# Designing an antibody Fv against a Rikenella lipocalin

The target, a lipocalin family protein from uncultured Rikenella sp.: MTWEVYKTYYADEEGSEWDDEYGVAAGCQSFLIITANGTGAMEDIDEGNKHTTSFTYEIESGYVTITDSYGDTERWTVKSLTDKGLVLESICGNETLAIYYKRIK

The starting Fv, numbered sequentially along each chain (H: heavy, L: light; target residues carry no prefix): VH: EVQLVESGGGLVQPGGSLRLSCAASEITISDYNMRWVRQAPGKGLEWVSDIRPSGSTNYADSVKGRFSISRDNSKNTMYLQMSDLRAEDTAVYYCARGLNLLGFTKEVWGQGTTVTVSS VL: DIQMTQSPASLSASVGDRVTISCQASQDVEFRLNWYQHKPGRAPKLLIFDASKRQTGVPSRFSGSGSGTHFTLTISSLQPEDIATYYCLQQFSYPPTFGGGTKVEIK

Predicted starting complex, target first:
Amino acid sequence: MTWEVYKTYYADEEGSEWDDEYGVAAGCQSFLIITANGTGAMEDIDEGNKHTTSFTYEIESGYVTITDSYGDTERWTVKSLTDKGLVLESICGNETLAIYYKRIK
Amino acid sequence: EVQLVESGGGLVQPGGSLRLSCAASEITISDYNMRWVRQAPGKGLEWVSDIRPSGSTNYADSVKGRFSISRDNSKNTMYLQMSDLRAEDTAVYYCARGLNLLGFTKEVWGQGTTVTVSS
Amino acid sequence: DIQMTQSPASLSASVGDRVTISCQASQDVEFRLNWYQHKPGRAPKLLIFDASKRQTGVPSRFSGSGSGTHFTLTISSLQPEDIATYYCLQQFSYPPTFGGGTKVEIK
């Protein structure tokens, strides 16, 4: 499965902001690629420059944990999952981050 | 509203020791790459040390064996234990929280604490 | 260690000017290149990571490009608040290393 970022949300005690400057027209694309064997990749295309970062993942009820090649982990709440959309959220202290994906494949 | 605050700087003689602290309020540090970066007077920025989410630690060659980075997740605080201090360690020391793995958070820096090593 | 060479060391430009700062790595760092803004008496601020990605909240007048060994930071329309020293940083391999900095002033 392949997901593309179309907006992000960040909030702290000072305020909040949305960023919707993603997609081909914006020159900034970020993809989350999930394969069935517990591996995945993040693929970024910025101004025509492509970068791919590999990771492994585990899914637990309501959460996904991503592990990079250094063994560092990052845990995300699956706030929403539909046939067409995925929302990952992280709430740590007074910080909230959400990544909004649309399904590509 | 201040999210990372360094403390513990001061004046110290060569060969002395200090412990720097980086206290996080309002933000979490446990799942992030945390680092120390310093700037000597009239010089540019220099990476000093980091501690990864896994707990792995890394050091610049200039401080290896003399400095020790650690963190206490229950206190949401990172430390830099400095030993055998030298004149060239004189600098403003910043702590920083790096981006998350997906890269959509903000990198956060403290305002710095000054270490002066002088006889 | 990977050496990072910035040019120019300093520059002076007018409000509204396009400003370009370059950073040269002594070996291939792929896309692992960040740009920082540092004002005296303030914390450094991340502007661009992974060569071309803006951090959340960074004005769109800042852009980065390049890969491998040659990178640029561009300010499309210089503003008074952009007076600062700008640093590149490679994070491809330990130790991460900064460039020497580029001081930007307004005429």
């Amino acid at each position: 499965m392949t997901w593309e970022v179309y907006k992000t949300y960040y909030a702290d005690e000072e305020g909040s902001e949305w960023d919707d400057e993603y997609g081909v027209a914006a020159g900034c694309q970020s993809f989350l690629i999930i394969t069935a064997n517990g591996t995945g990749a993040m693929e970024d295309i910025d101004e025509g420059n492509k970068h791919t970062t590999s990771f492994t993942y585990e899914i637990e009820s309501g959460y996904v944990t991503i592990t990079d090649s250094y063994g560092d982990t990052e845990r995300w709440t699956v706030k929403s999952l539909t046939d067409k959309g995925l929302v990952l959220e992280s709430i740590c202290g007074n910080e909230t981050l959400a990544i909004y994906y649309k399904r590509i494949k | 509203e201040v999210q990372l605050v360094e403390s513990g700087g001061g004046l110290v003689q060569p060969g002395g020791s200090l412990r720097l602290s980086c206290a996080a309020s309002e933000i979490t540090i446990s799942d992030y790459n945390m680092r120390w970066v310093r700037q000597a007077p009239g010089k540019g920025l220099e990476w000093v040390s980091d501690i990864r989410p896994s707990g792995s630690t890394n050091y610049a060659d200039s401080v290896k064996g003399r400095f020790s980075i650690s963190r206490d997740n229950s206190k949401n605080t990172m430390y830099l234990q400095m030993s055998d201090l030298r004149a060239e360690d004189t600098a403003v020391y910043y702590c920083a929280r790096g981006l998350n793995l997906l890269g959509f958070t903000k990198e956060v820096w403290g305002q710095g604490t000054t270490v002066t090593v002088s006889s | 260690d990977i050496q990072m060479t910035q040019s120019p060391a300093s520059l002076s430009a007018s409000v509204g000017d396009r400003v370009t700062i370059s950073c040269q790595a002594s070996q291939d760092v792929e896309f692992r290149l960040n740009w920082y803004q540092h004002k005296p008496g303030r914390a450094p601020k991340l502007l661009i990571f992974d060569a071309s990605k803006r951090q959340t909240g960074v004005p769109s007048r800042f852009s980065g490009s390049g890969s491998g060994t040659h990178f640029t930071l561009t300010i499309s329309s210089l503003q008074p608040e952009d007076i600062a020293t700008y640093y590149c940083l490679q994070q491809f391999s330990y130790p991460p290393t900064f460039g020497g900095g580029t001081k930007v002033e307004i005429k």

Every structure and binding outcome here is a computational prediction, not a measurement.

## Design 1

Do H:Pro53Asp and H:Thr105Arg help or harm binding? They are predicted to harm it, so the starting Fv remains the baseline.

In CDR-H2, H:Asp53 trades proline's packing on Asp72 for a hydrogen bond to Thr73, but brings negative charge to an already acidic strand. In CDR-H3, H:Arg105 gives up Leu97 and only grazes Tyr22.

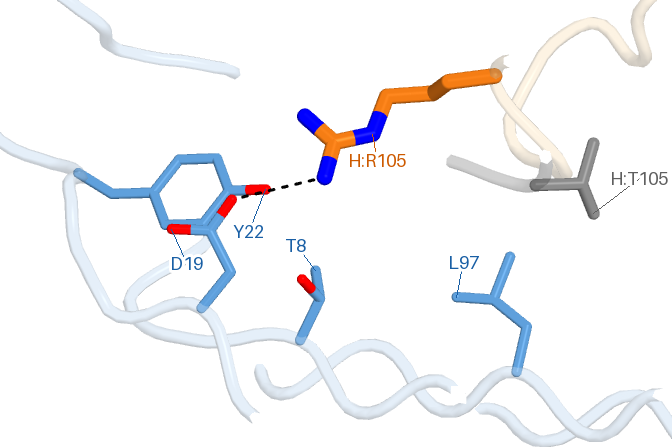
H:Thr105Arg with Tyr22 and Leu97; in close-ups the old side chain is gray, the new one orange and the target's residues blue. The close-ups each come from a single predicted structure, whose polar contacts are dashed; the text counts only contacts that most of the models share.

## Design 2

What impact do H:Arg97Ser, L:Asp50Asn and L:Ser52Thr have? A negative one, the prediction suggests.

H:Ser97 cannot keep arginine's salt bridge to Glu95, a plausible cost. The two CDR-L2 positions make only faint contact before and after. The Fv also shifts, and H:Arg52 stops packing against Tyr70 and Asp72.

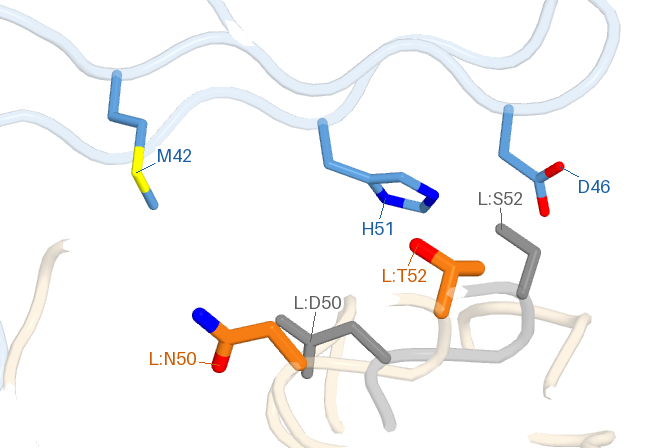
L:Ser52Thr and L:Asp50Asn with Met42, Asp46 and His51.

## Design 3

What do H:Leu101Tyr and H:Phe104Glu do to affinity? They lower predicted affinity sharply.

In the baseline, H:Leu101 rests on Ile66, Asp68, Thr73 and Glu74, while H:Phe104 covers Thr8, Tyr22, Leu97 and Ile99. The variant has no reliable placement, so new contacts cannot be read. Glutamate seems ill suited to that largely nonpolar patch, though tyrosine's bulk may also matter.

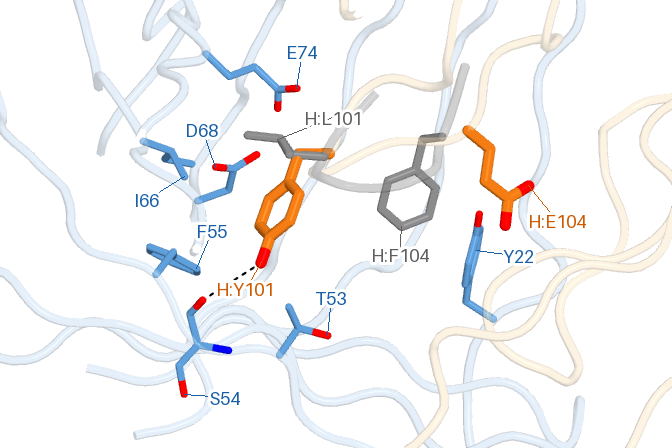
H:Leu101Tyr and H:Phe104Glu with Tyr22, Ile66, Asp68 and Glu74.

## Design 4

Do H:Pro53Tyr, H:Asn100Gln and H:Phe104Ile disrupt association? Yes, modelled association weakens.

H:Tyr53 lies against Thr73 instead of Asp72, and H:Gln100 leaves Glu74 to reach Trp76 and hydrogen-bond to Ser90. H:Ile104 keeps only Tyr22 among phenylalanine's partners, and H:Leu102 loses Ile99. The lost hydrophobic packing may outweigh the gains.

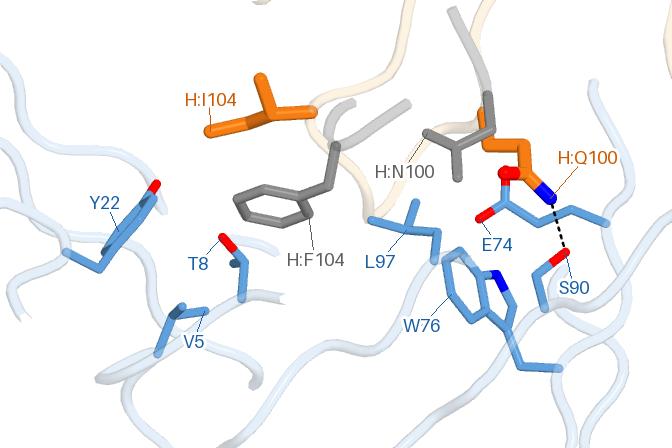
H:Phe104Ile and H:Asn100Gln with Tyr22, Trp76, Ser90 and Leu97.

## Design 5

How does a design with H:Ile27Ala, H:Ser54Ala and H:Leu102Pro compare with the baseline? It is predicted to fall far behind.

No trustworthy binding arrangement emerges. H:Ile27 was marginal, but H:Ser54 hydrogen-bonded to Asp72, and H:Leu102 nestled against Ile66, Trp76 and Ile99 with a backbone hydrogen bond to Glu74. Alanine lacks serine's hydroxyl, and proline lacks both leucine's reach and a backbone NH, so either could contribute.

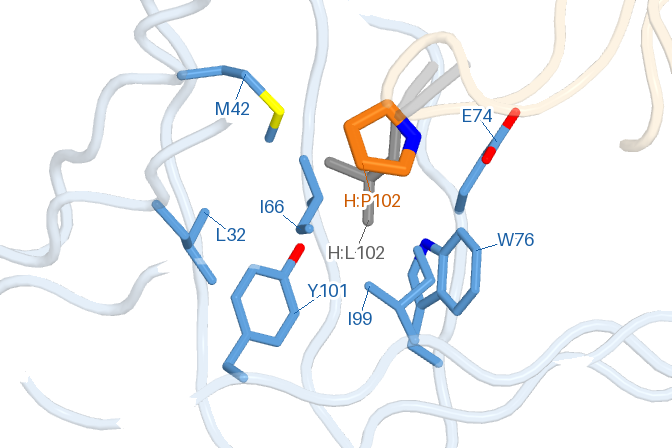
H:Leu102Pro with Ile66, Glu74, Trp76 and Ile99.

## Design 6

What is the verdict on H:Ser54Asp, H:Arg97Tyr and H:Leu101Pro? Unfavourable: computed binding goes down.

H:Asp54 loses the hydrogen bonds to Asp72, which probably repels it, and H:Tyr97 forfeits the Glu95 salt bridge. H:Pro101 retains Ile66 and Asp68 but loses the backbone bond to Glu74. The Fv settles differently, and a new salt bridge from H:Asp31 to Arg75 does not make up the difference.

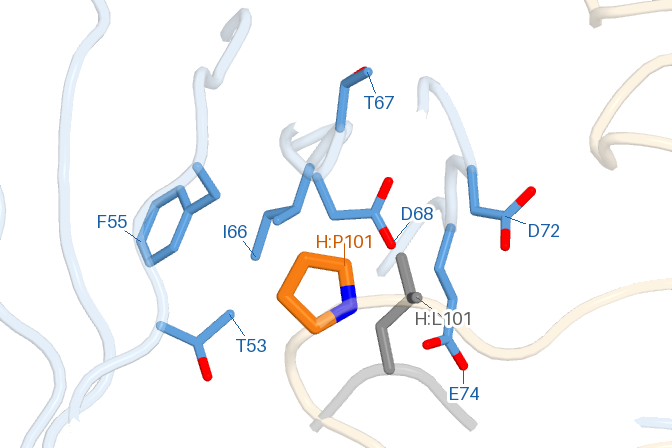
H:Leu101Pro with Ile66, Asp68 and Glu74.

## Design 7

Are H:Pro53Lys, H:Asn100Leu and L:Glu30Asp a help or a hindrance? A help, by prediction, and all three enter the baseline.

H:Lys53 keeps the packing on Asp72 while adding a hydrogen bond to Thr73's backbone and a salt bridge to Glu74. Positive charge appears to suit this acidic strand. H:Leu100 keeps Glu74 and adds nonpolar contact with Trp76, while L:Asp30 just brushes His51. Their individual shares are unknown.

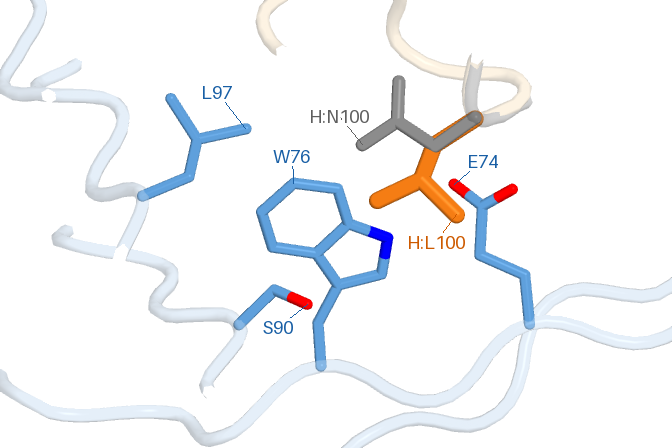
H:Asn100Leu with Glu74 and Trp76.

## Design 8

How do H:Ile27Val and H:Leu102Phe affect binding? Negatively, according to the model.

H:Val27 packs on Cys92, which isoleucine only skimmed. H:Phe102 keeps leucine's hydrophobic partners and adds Leu32, Met42 and Phe55, yet loses the backbone hydrogen bond to Glu74. The larger ring may displace the loop, so more contact need not mean a better fit.

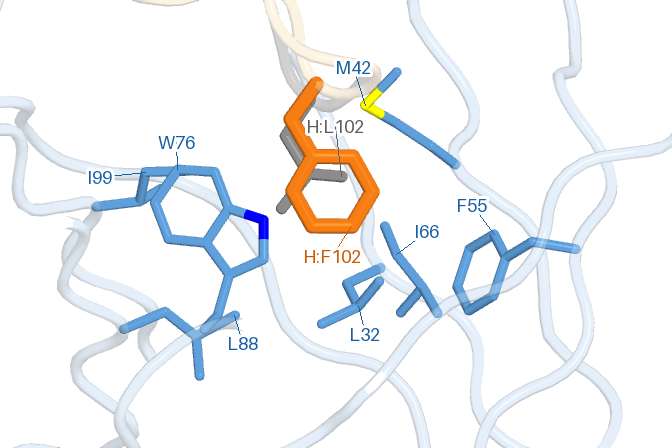
H:Leu102Phe with Leu32, Met42, Phe55, Ile66, Trp76 and Ile99.

## Design 9

Which way do H:Asn33Ile, L:Phe31Asn and L:Pro96Phe move affinity? Expected affinity rises, and this becomes the baseline.

In CDR-L1, L:Asn31 keeps His51 but releases Asn49 and Lys50. L:Asp30 now packs on His51, and framework residue L:Ser65 hydrogen-bonds to Glu47. A smaller residue may let the light chain sit better on this polar surface. H:Ile33 remains at the fringe of Asp72 and L:Phe96 makes no steady target contact, so contacts do not reveal their roles.

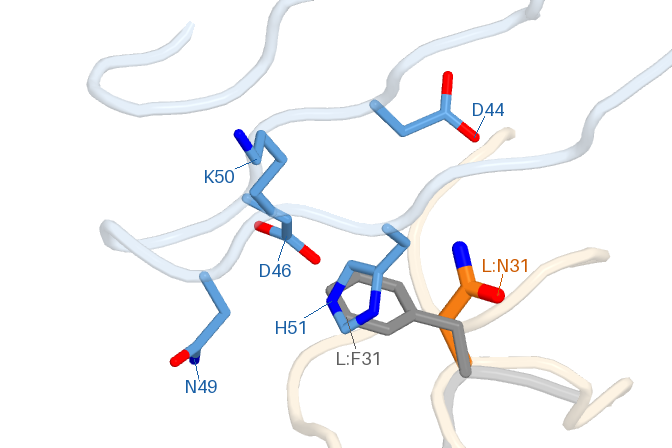
L:Phe31Asn with Asn49, Lys50 and His51.

## Design 10

Is association disrupted by H:Phe104Met and L:Lys53Asn? Yes, it is predicted to be weaker.

H:Met104 holds Tyr22 but loses the ring's contacts with Val5, Thr8 and Ile99. L:Asn53 exchanges a salt bridge to Asp44 for a hydrogen bond to Tyr22. Both the lost coverage and the lost charge pairing are plausible causes.

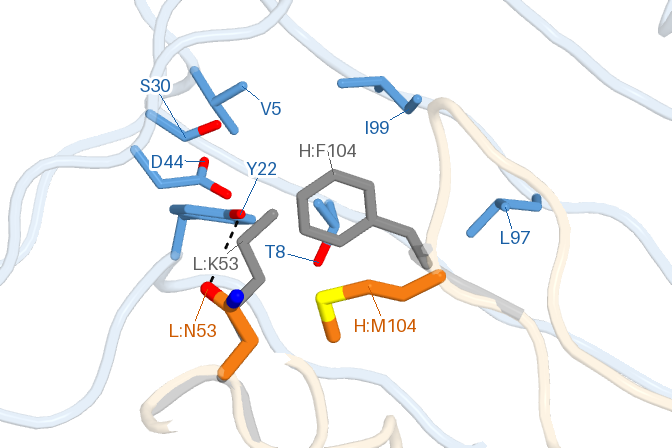
H:Phe104Met and L:Lys53Asn with Val5, Thr8, Tyr22, Asp44 and Ile99.

## Design 11

Where do H:Ile33His and H:Ser54Tyr leave the design relative to the baseline? Far behind in predicted binding.

H:His33 loses a faint contact with Asp72. H:Tyr54 spreads over Gly71, Asp72 and Thr73 and hydrogen-bonds to Thr73, but the backbone bond to Asp72 disappears. Distant bonds to Glu13 and Glu47 go too, suggesting that the added bulk unsettles the wider fit.

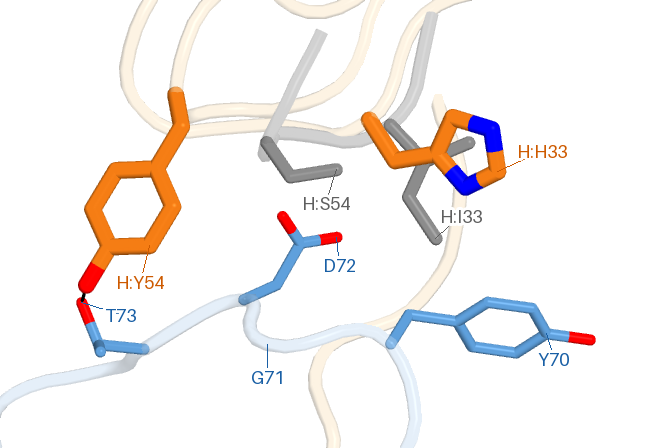
H:Ser54Tyr and H:Ile33His with Gly71, Asp72 and Thr73.

## Design 12

What verdict do H:Arg52Ser, H:Lys106Leu and L:Ser52Tyr earn? Strongly unfavourable: modelled binding drops steeply.

H:Arg52 formed salt bridges with Asp68 and Asp72 and lay against Tyr70, whereas serine offers only a hydrogen bond to Asp72. H:Leu106 largely lets go of Tyr10, and L:Tyr52 replaces a hydrogen bond to Asp46 with packing on Cys28 and Asp46. Removing two positive charges probably hurts against so acidic a target.

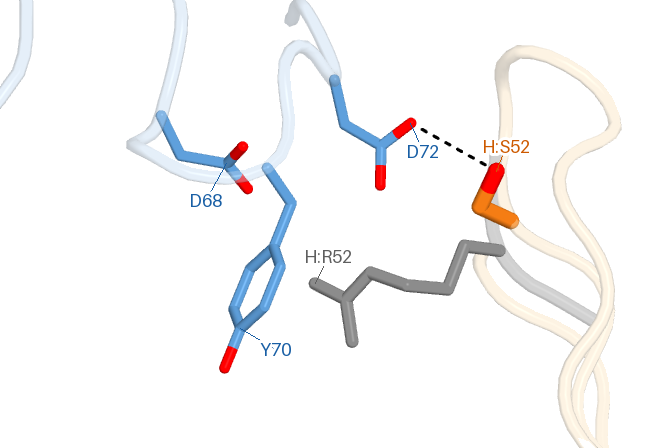
H:Arg52Ser with Asp68, Tyr70 and Asp72.

## Design 13

Do H:Ser56Ala, H:Asn58Phe and L:Arg54Leu help or harm? Neither, really: predicted binding is about level, and the baseline stays.

None of the replaced residues touches the target steadily in the baseline. Of the new ones, only H:Phe58 does, meeting Tyr70 with no evident net benefit.

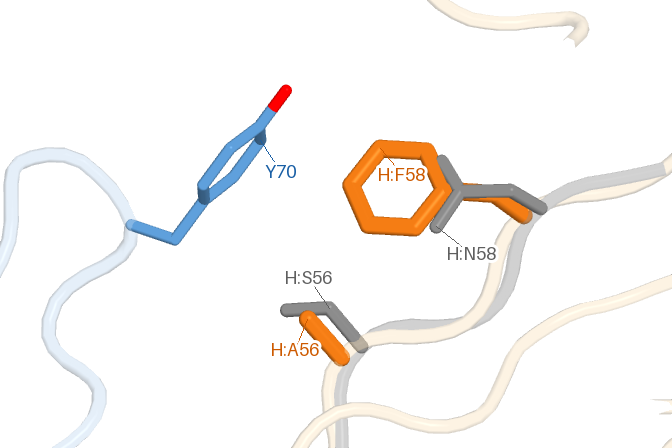
H:Asn58Phe and H:Ser56Ala with Tyr70.

## Design 14

What is the impact of H:Gly98Ile and H:Thr105Arg? Positive in the prediction, and both join the baseline.

Neither new side chain makes lasting target contact, and position 105 loses Leu97. Nearby, H:Leu99 gains Cys92 and H:Leu101 gains Glu74 and Trp76, although H:Lys53 loses its salt bridge. Replacing flexible glycine may reshape CDR-H3, but that is an inference. H:Thr105Arg also appeared in the weaker Design 1, so its own effect is unresolved.

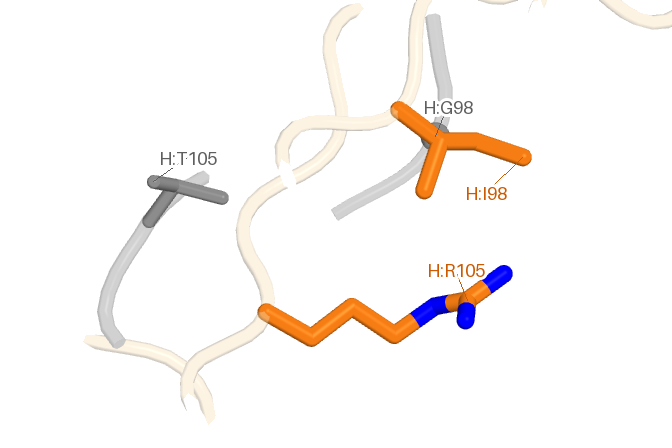
H:Thr105Arg and H:Gly98Ile, with the old binder laid onto the new pose and no target residue close enough to draw.

## Design 15

What happens to affinity with H:Arg52Lys, H:Leu102Ile and L:Asn31Phe? It is predicted to fall a long way.

H:Lys52 keeps the charge but loses the Asp72 salt bridge and Tyr70 packing, suggesting that arginine's shape matters. H:Ile102 preserves the Glu74 backbone bond but trades Trp76 and Ile99 for Met42 and Phe55. L:Phe31 regains Lys50, while L:Asp30 loses its hydrogen bond to His51.

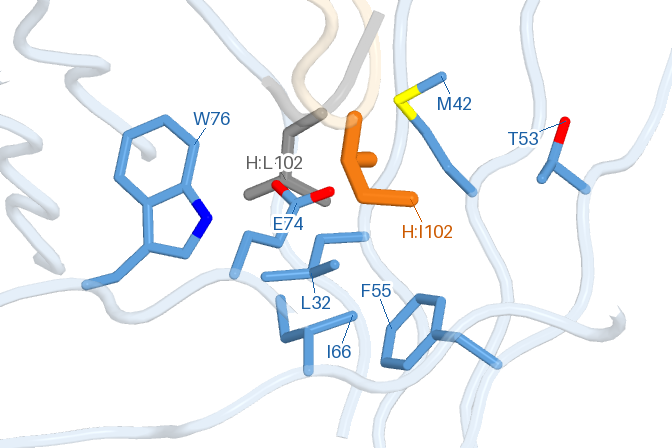
H:Leu102Ile with Met42, Phe55, Ile66, Glu74 and Trp76.

## Design 16

Do H:Glu26Asn, H:Ile33Arg and L:Asn31Tyr disrupt association? Yes, severely, in the prediction.

H:Asn26 removes a like-charge clash with Glu13, H:Arg33 only grazes Tyr70 and Asp72, and L:Tyr31 adds a hydrogen bond to Thr53. However, H:Glu1 loses Glu13, H:Leu99 loses Cys92, and L:Asp30 again loses its bond to His51. An aromatic at L:31 may crowd its neighbour, though the contacts do not fully explain so large a drop.

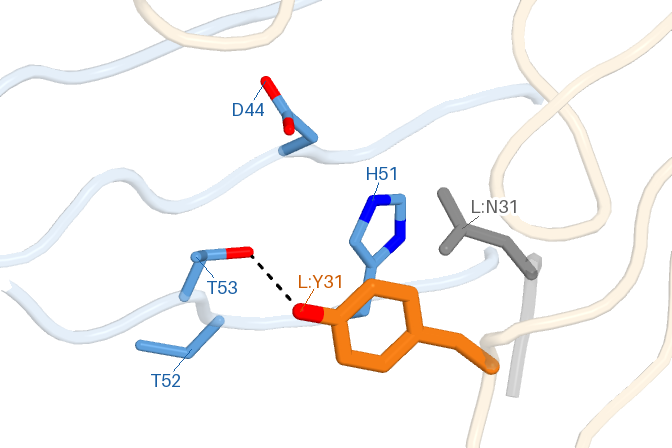
L:Asn31Tyr with His51 and Thr53.

## What this target wants

Design 14 is the best overall, with a confidently modelled interface and far better predicted binding than the start. It carries H:Asn33Ile, H:Pro53Lys, H:Gly98Ile, H:Asn100Leu, H:Thr105Arg, L:Glu30Asp, L:Phe31Asn and L:Pro96Phe.

Its sequence: VH: EVQLVESGGGLVQPGGSLRLSCAASEITISDYIMRWVRQAPGKGLEWVSDIRKSGSTNYADSVKGRFSISRDNSKNTMYLQMSDLRAEDTAVYYCARILLLLGFRKEVWGQGTTVTVSS VL: DIQMTQSPASLSASVGDRVTISCQASQDVDNRLNWYQHKPGRAPKLLIFDASKRQTGVPSRFSGSGSGTHFTLTISSLQPEDIATYYCLQQFSYPFTFGGGTKVEIK

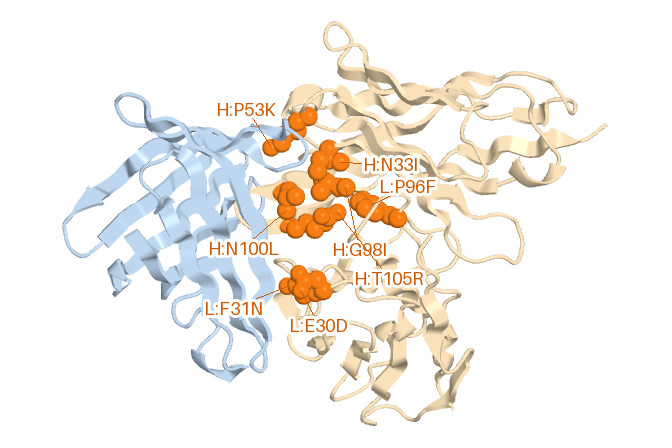
The final complex, with the target pale blue, the binder pale orange and side chains that differ from the start as orange spheres.

Because substitutions came in groups, each preference is an inference. The predictions favor a hydrophobic CDR-H3: leucine at H:101 and H:102 against the surface formed by Ile66, Trp76, Leu97 and Ile99, a backbone bond from H:102 to Glu74, and phenylalanine at H:104.

Around that core, they favor positive charges facing the target's acids: H:Arg52 and H:Lys53 by Asp72, H:Arg97 at Glu95 and L:Lys53 at Asp44. Small polar residues suit H:54 beside Asp72, where serine fares best, and L:30 and L:31 beside His51.

The predictions argue against acids at H:53, H:54 or H:104, proline at H:101 or H:102, and aromatics at H:54, H:102 or L:31. Even lysine for H:Arg52 or isoleucine for H:Leu102 appears risky, and extra contacts seldom seem to repay a lost salt bridge or backbone hydrogen bond.